# Reshaping a minibinder against a VapC family toxin

The target was a type II toxin-antitoxin system VapC family toxin from Nitrospirales.

Target sequence: MIKEGWLAVVQPPHWLAEVAAVIARLDPGRARRAVSLLDALELPVITDSEVYQKACDLSASLAPHVFDTLYHAVALYEPGTVLITADERYYRQAHTIGRIVRLHDFVPSAR

Starting binder: PTEEEKQQDENELMSLIAGIDALVKIKKYADQMRTASPEERLELLRKIVKTMKELDEVVKKHPVKDPALKAFLKNPTFKPHN

Every structure and outcome here was computed, and none was checked at the bench.

## A71P+F78I

We began near the binder's C terminus, where A71 lay against target F67 and Y71, and F78 against target V10, Y71, V74, A75 and L83. The A71P+F78I mutant was predicted to bind more tightly than the starting binder and became the best design so far. P71 added target D68, while I78 kept only V74. Proline may have stiffened its short helix, but neither substitution was tried alone.

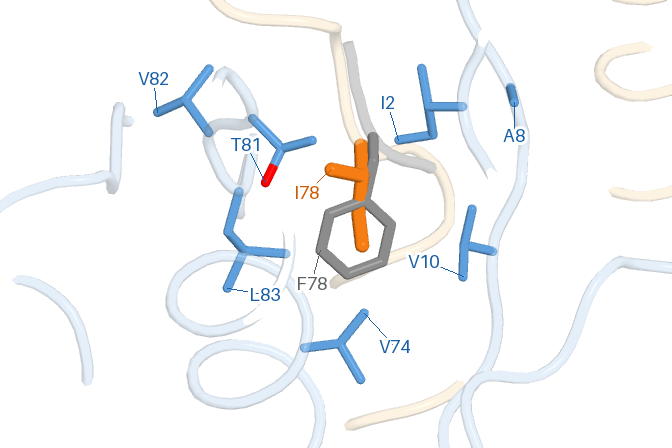
F78I near target V10, V74 and L83, with the old side chain gray, the new one orange and target residues blue. The close-ups each come from a single predicted structure, whose polar contacts are dashed; the text follows the consensus of the predictions, so the two can differ.

## E12K+L16D+A68K+T77V

Binder E12 formed a salt bridge with target R25, while L16 touched target I23, A68 touched E18 and F67, and T77 touched L7. In the model, this mutant appeared far worse at binding and was dropped. It could not be placed reliably on the target. Reversing a salt bridge's charge and putting aspartate against a hydrophobic residue were both plausible causes.

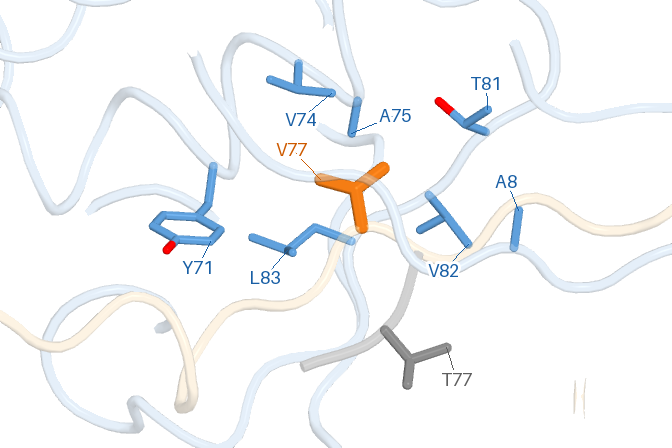
T77V, laid onto the earlier design's pose, near target Y71, V74 and L83.

## I26L+K79F

Binder I26 grazed target V9, and K79 made a backbone hydrogen bond with target V82. Predicted binding was indistinguishable from that of the best design so far, which stayed. L26 remained peripheral, and F79 kept the bond while reaching target L7 and I84. Binder L45 lost target F106, perhaps offsetting that gain.

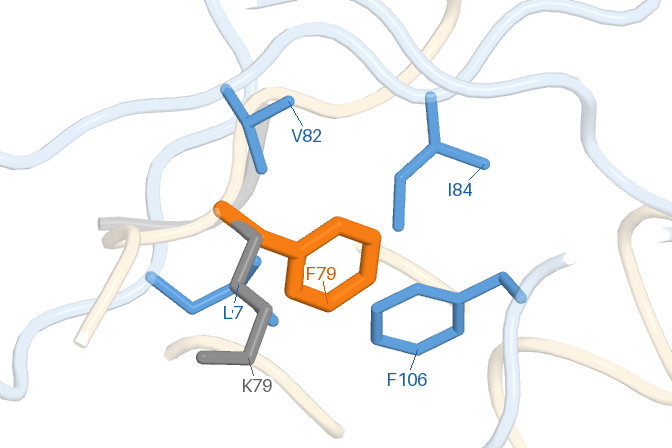
K79F beside target L7, V82, I84 and F106.

## H81K

Binder H81 had no steady partner on the target. The H81K mutant was computed to associate about as readily as the best design so far and was not kept. K81 lay against target G80 and bonded to its backbone, but such contacts near a chain end may have been too mobile to matter.

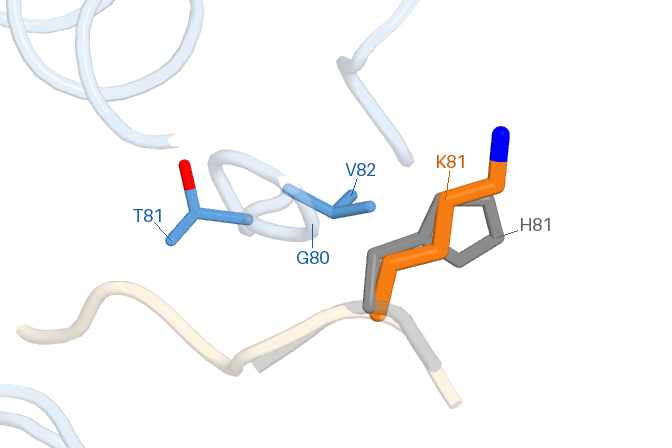
H81K beside target G80, T81 and V82.

## L69V+K79M

Binder L69 rested on target V22, and K79 had its backbone bond to target V82. Predicted binding persisted essentially unchanged, so we stayed with A71P+F78I. V69 still touched V22, and M79 added target L7, I84 and F106. Losses elsewhere, including the salt bridge from binder D66 to target R25, may have cancelled the extra packing.

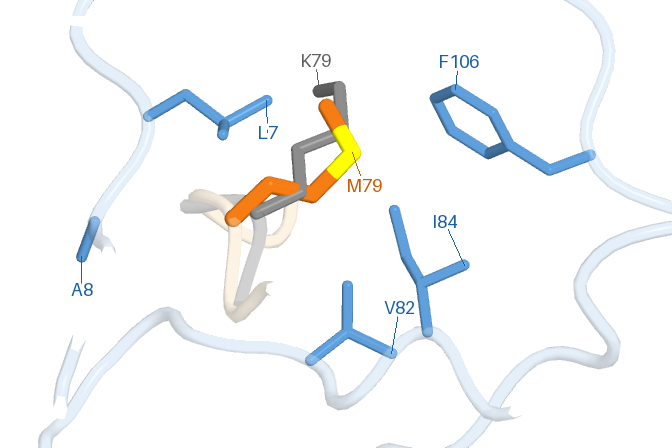
K79M beside target L7, I84 and F106.

## A68K+K74M

Binder A68 touched target E18 and F67, while K74 lay against target A86 and D87, bonding to the A86 backbone. This mutant was expected to bind more strongly, and both substitutions were carried forward. K68 added target V22, and M74 kept its predecessor's contacts. Lysine's long stem and positive tip plausibly suited a hydrophobic patch beside acidic E18, though its share of the gain was unknown.

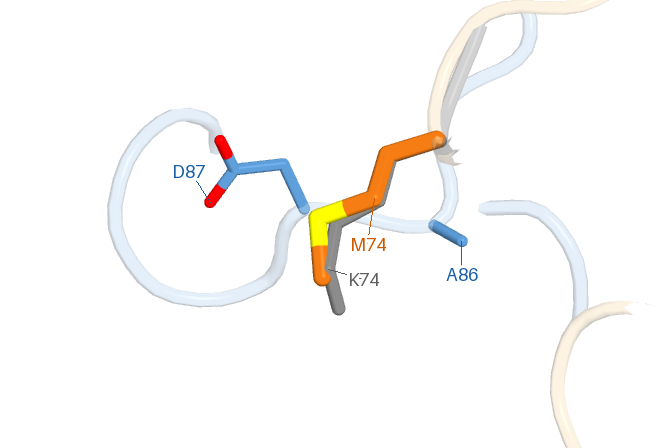
K74M beside target A86 and D87.

## N75F

Binder N75 sat against target Y71 and L83 and hydrogen-bonded to target T85. The N75F mutant was predicted to bind less tightly than the best design so far and was discarded. The ring lost all those contacts and lay against target A86 and L103 instead. This site apparently preferred a small polar side chain to hydrophobic bulk.

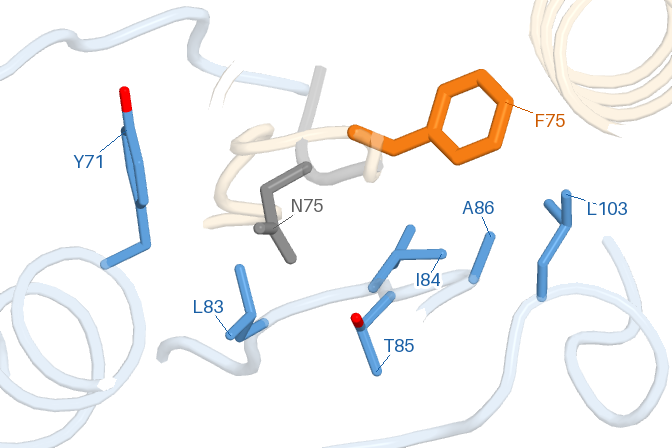
N75F among target Y71, L83, T85, A86 and L103.

## L42E+I78F+P80F+H81K

Binder L42 touched target P108 and S109. In the binder's terminal strand, I78 touched target V74 and T81, P80 touched W6 and L7, and H81 lay along G80 to V82. In the model, this mutant appeared better at binding and became the best design so far.

The restored F78 spread over target V10, Y71, A75 and L83 as well. F80 packed against target A8, V10 and T81 and bonded to the W6 backbone. Unlike proline, phenylalanine has a backbone NH to donate, which may have improved strand pairing. E42 and K81 touched less than their predecessors, and no single substitution could be credited.

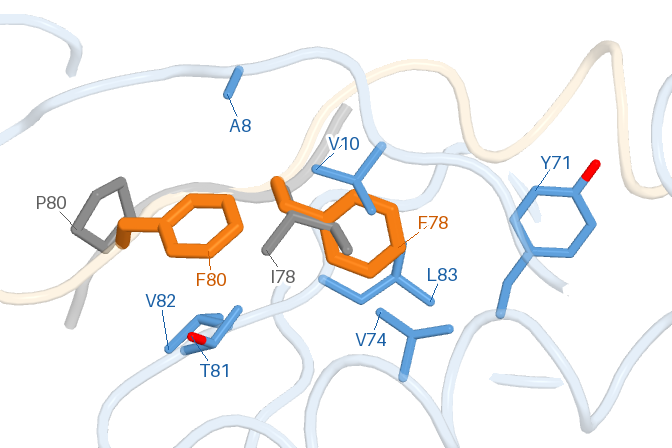
I78F and P80F beside target A8, V10, Y71, T81 and L83.

## I26L+K27M+V49A+L69K

Binder I26 touched target V9, K27 touched L41 and L43, V49 touched F106 and P108, and L69 touched V22. Against the best design so far, predicted binding was far inferior, and the mutant was rejected. L26 made only glancing contact, M27 traded target L41 for P44, and A49 lost target F106. K69 sat near the likewise positive target R25, so repulsion and thinner packing may both have contributed.

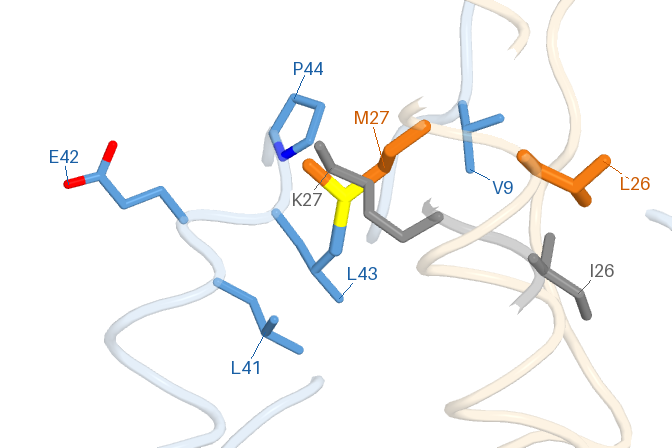
K27M and I26L near target V9, L41, L43 and P44.

## P76F

Binder P76 only brushed target A8, V9 and I84. The P76F mutant was computed to associate more readily than the best design so far and replaced it. F76 made a backbone hydrogen bond with target I84, and binder T77 gained a hydrogen bond to the backbone of target V10.

The strand also appeared to shift register, with binder F78 now pairing with target V82 and packing against L7, V9, I84 and F106. The new ring at 76 had no steady packing partner, so the benefit likely came from freeing the backbone of proline.

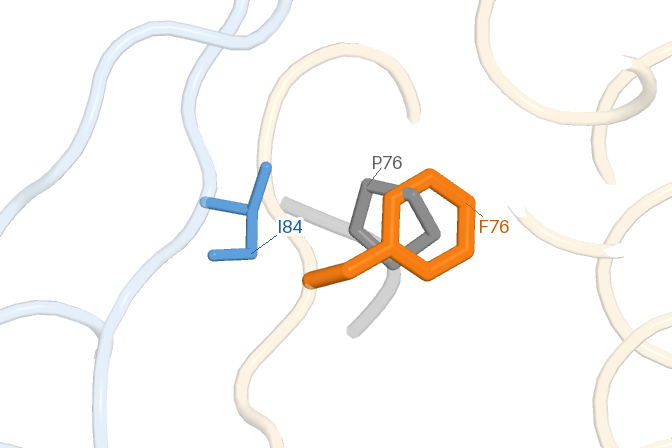
P76F beside target I84.

## E42W+F76W

Binder E42 had no lasting target contact, and F76 had its backbone bond to target I84. Predicted binding stayed about level, and the substitutions were left behind. W76 kept the bond, as expected if the backbone mattered more than the ring. W42 reached target P108, A110 and R111, a terminal stretch perhaps too flexible to reward packing.

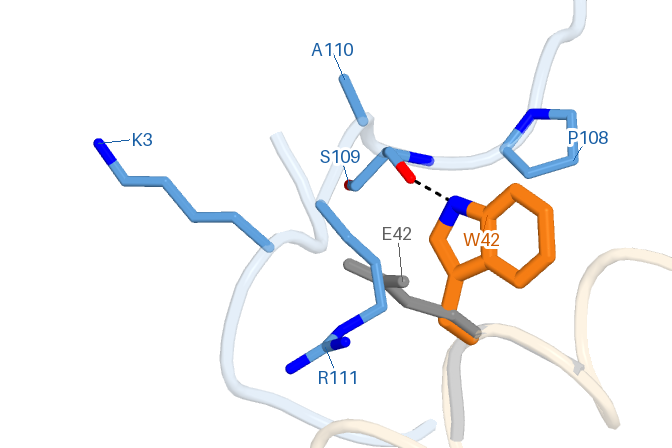
E42W near target P108, A110 and R111.

## L13I+I20P+L45V+F72L

Binder L13 touched target D27, I20 touched I23 and L38, L45 touched F106, and F72 touched W15 and V19. This mutant was expected to bind far less strongly and was set aside. I13 added target L26 and L72 kept the same partners, but P20 lost target I23 and V45 traded target F106 for P108. The salt bridge from binder D9 to target R25 also vanished. Proline inside the first helix was a likely culprit, though it was never isolated.

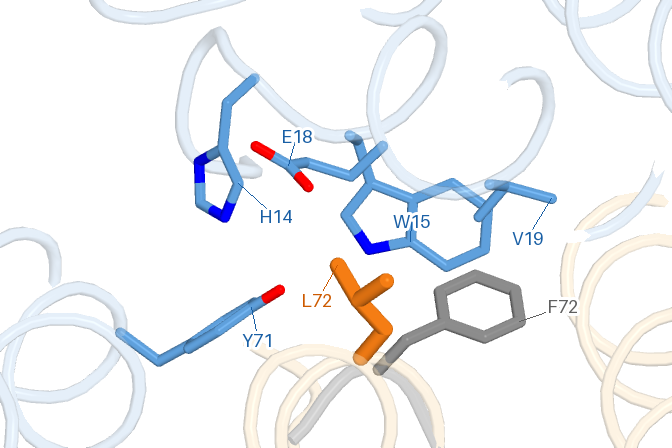
F72L beside target W15, V19 and Y71.

## K53F+F78I

Binder K53 touched target L103, and F78 lay against target L7, V9, I84 and F106. The mutant was predicted to bind about as tightly as the best design so far, which we retained. F53 added target H104, while I78 lost F106 but kept its other partners and its backbone bond to V82. Isoleucine, hydrophobic and comfortable in strands, seemed an adequate replacement.

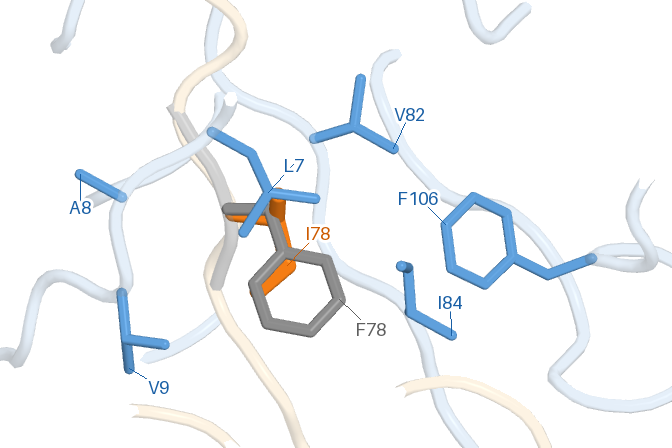
F78I among target L7, V9, I84 and F106.

## M52F+K60Y+K70G+F76Y

Binder M52 packed against target I84, L103 and F106, K60 and K70 grazed target H104 and D87 respectively, and F76 bonded to target I84. In the model, the mutant appeared no better or worse at binding and was not adopted. F52 traded target F106 for A86, Y60 and G70 found no steady partners, and Y76 kept the backbone bond. The substitutions apparently either preserved a role or altered a marginal contact.

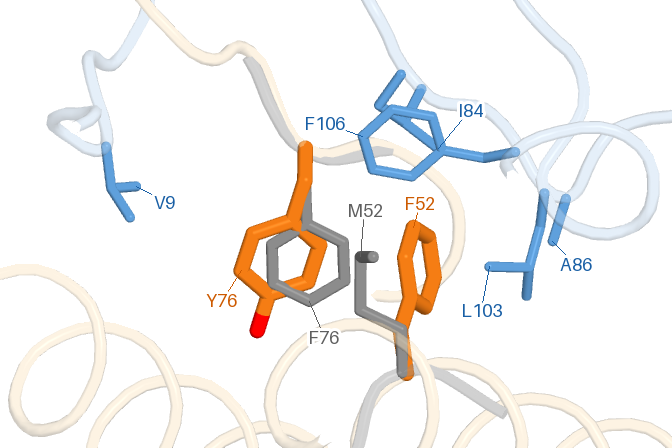
M52F and F76Y near target I84, A86, L103 and F106.

## R34K+K68A+T77L+F78I

Binder R34 touched target W6, and K68 touched E18, A21, V22 and F67. T77 hydrogen-bonded to target V10, and F78 occupied the patch around target L7. Predicted binding could not be told apart from that of the best design so far, which stayed.

K34 still touched W6, A68 kept only E18, and I78 lost V9 and F106. L77 gave up a side-chain hydrogen bond but added target Q11, V74 and A75. That packing may have balanced the losses, or lysine at 68 may never have been essential.

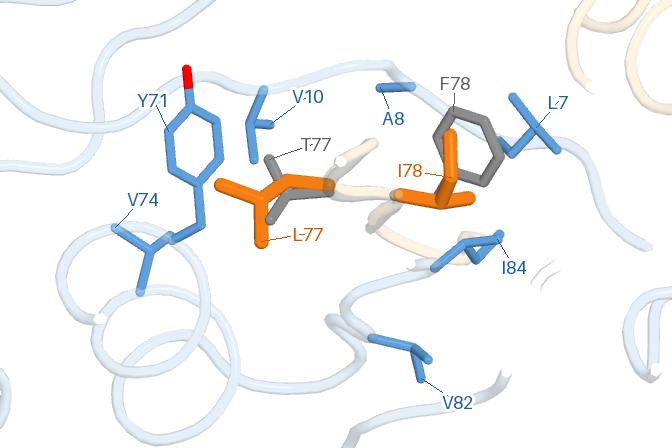
T77L and F78I near target L7, V10, Y71, V74 and I84.

## L16I

Binder L16 rested on target I23. The L16I mutant was computed to associate about as readily as the best design so far and was not kept. I16 added target V22 while binder I20 lost I23, suggesting that the hydrophobic packing was merely redistributed.

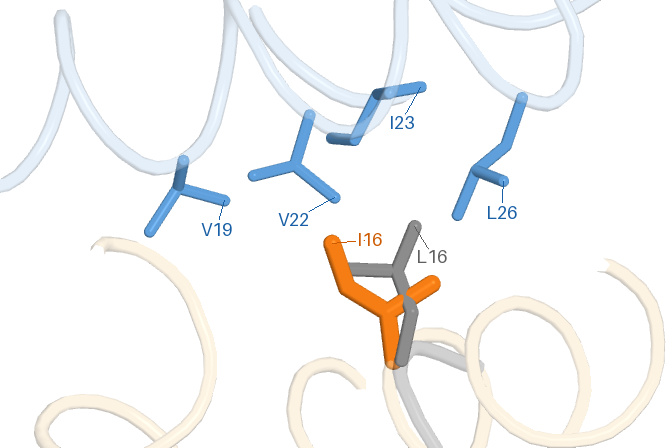
L16I beside target V19, V22, I23 and L26.

## The resulting design

The overall best design was the one that emerged from P76F. It carried L42E+A68K+A71P+K74M+P76F+P80F+H81K, with position 78 back at phenylalanine. Its modelled interface was confident, and its predicted binding was far better than at the start.

Final binder: PTEEEKQQDENELMSLIAGIDALVKIKKYADQMRTASPEEREELLRKIVKTMKELDEVVKKHPVKDPKLKPFLMNFTFKFKN

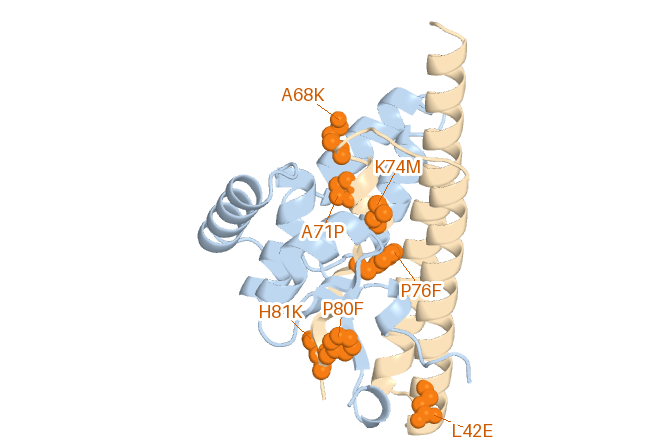
The final complex, with the target pale blue, the binder pale orange and side chains differing from the start as orange spheres.

## What this target wanted

The predictions favored a binder strand, from about 76 to 81, whose backbone could pair with target W6, A8 and V10 on one side and G80, V82 and I84 on the other. Both proline replacements in that strand came in improved designs. Position 76 accepted phenylalanine, tryptophan or tyrosine, 78 accepted phenylalanine or isoleucine, and F80 packed against target I2, L7, V82 and F106. Just before the strand, polar N75 was preferred to phenylalanine.

Elsewhere, the favored design placed hydrophobic side chains at binder 16, 20, 23, 24, 69 and 72 against the target's helices, and at 45, 49 and 52 against target F106. Acidic binder D9, E12 and D66 paired with target R25.

The predictions argued against positive charge near target R25, charge at binder 16, proline within the first helix, and smaller side chains against target F106 at 45 and 49, although each warning came from mutants with several substitutions. Extra contacts at the edges, by themselves, brought no predicted gain.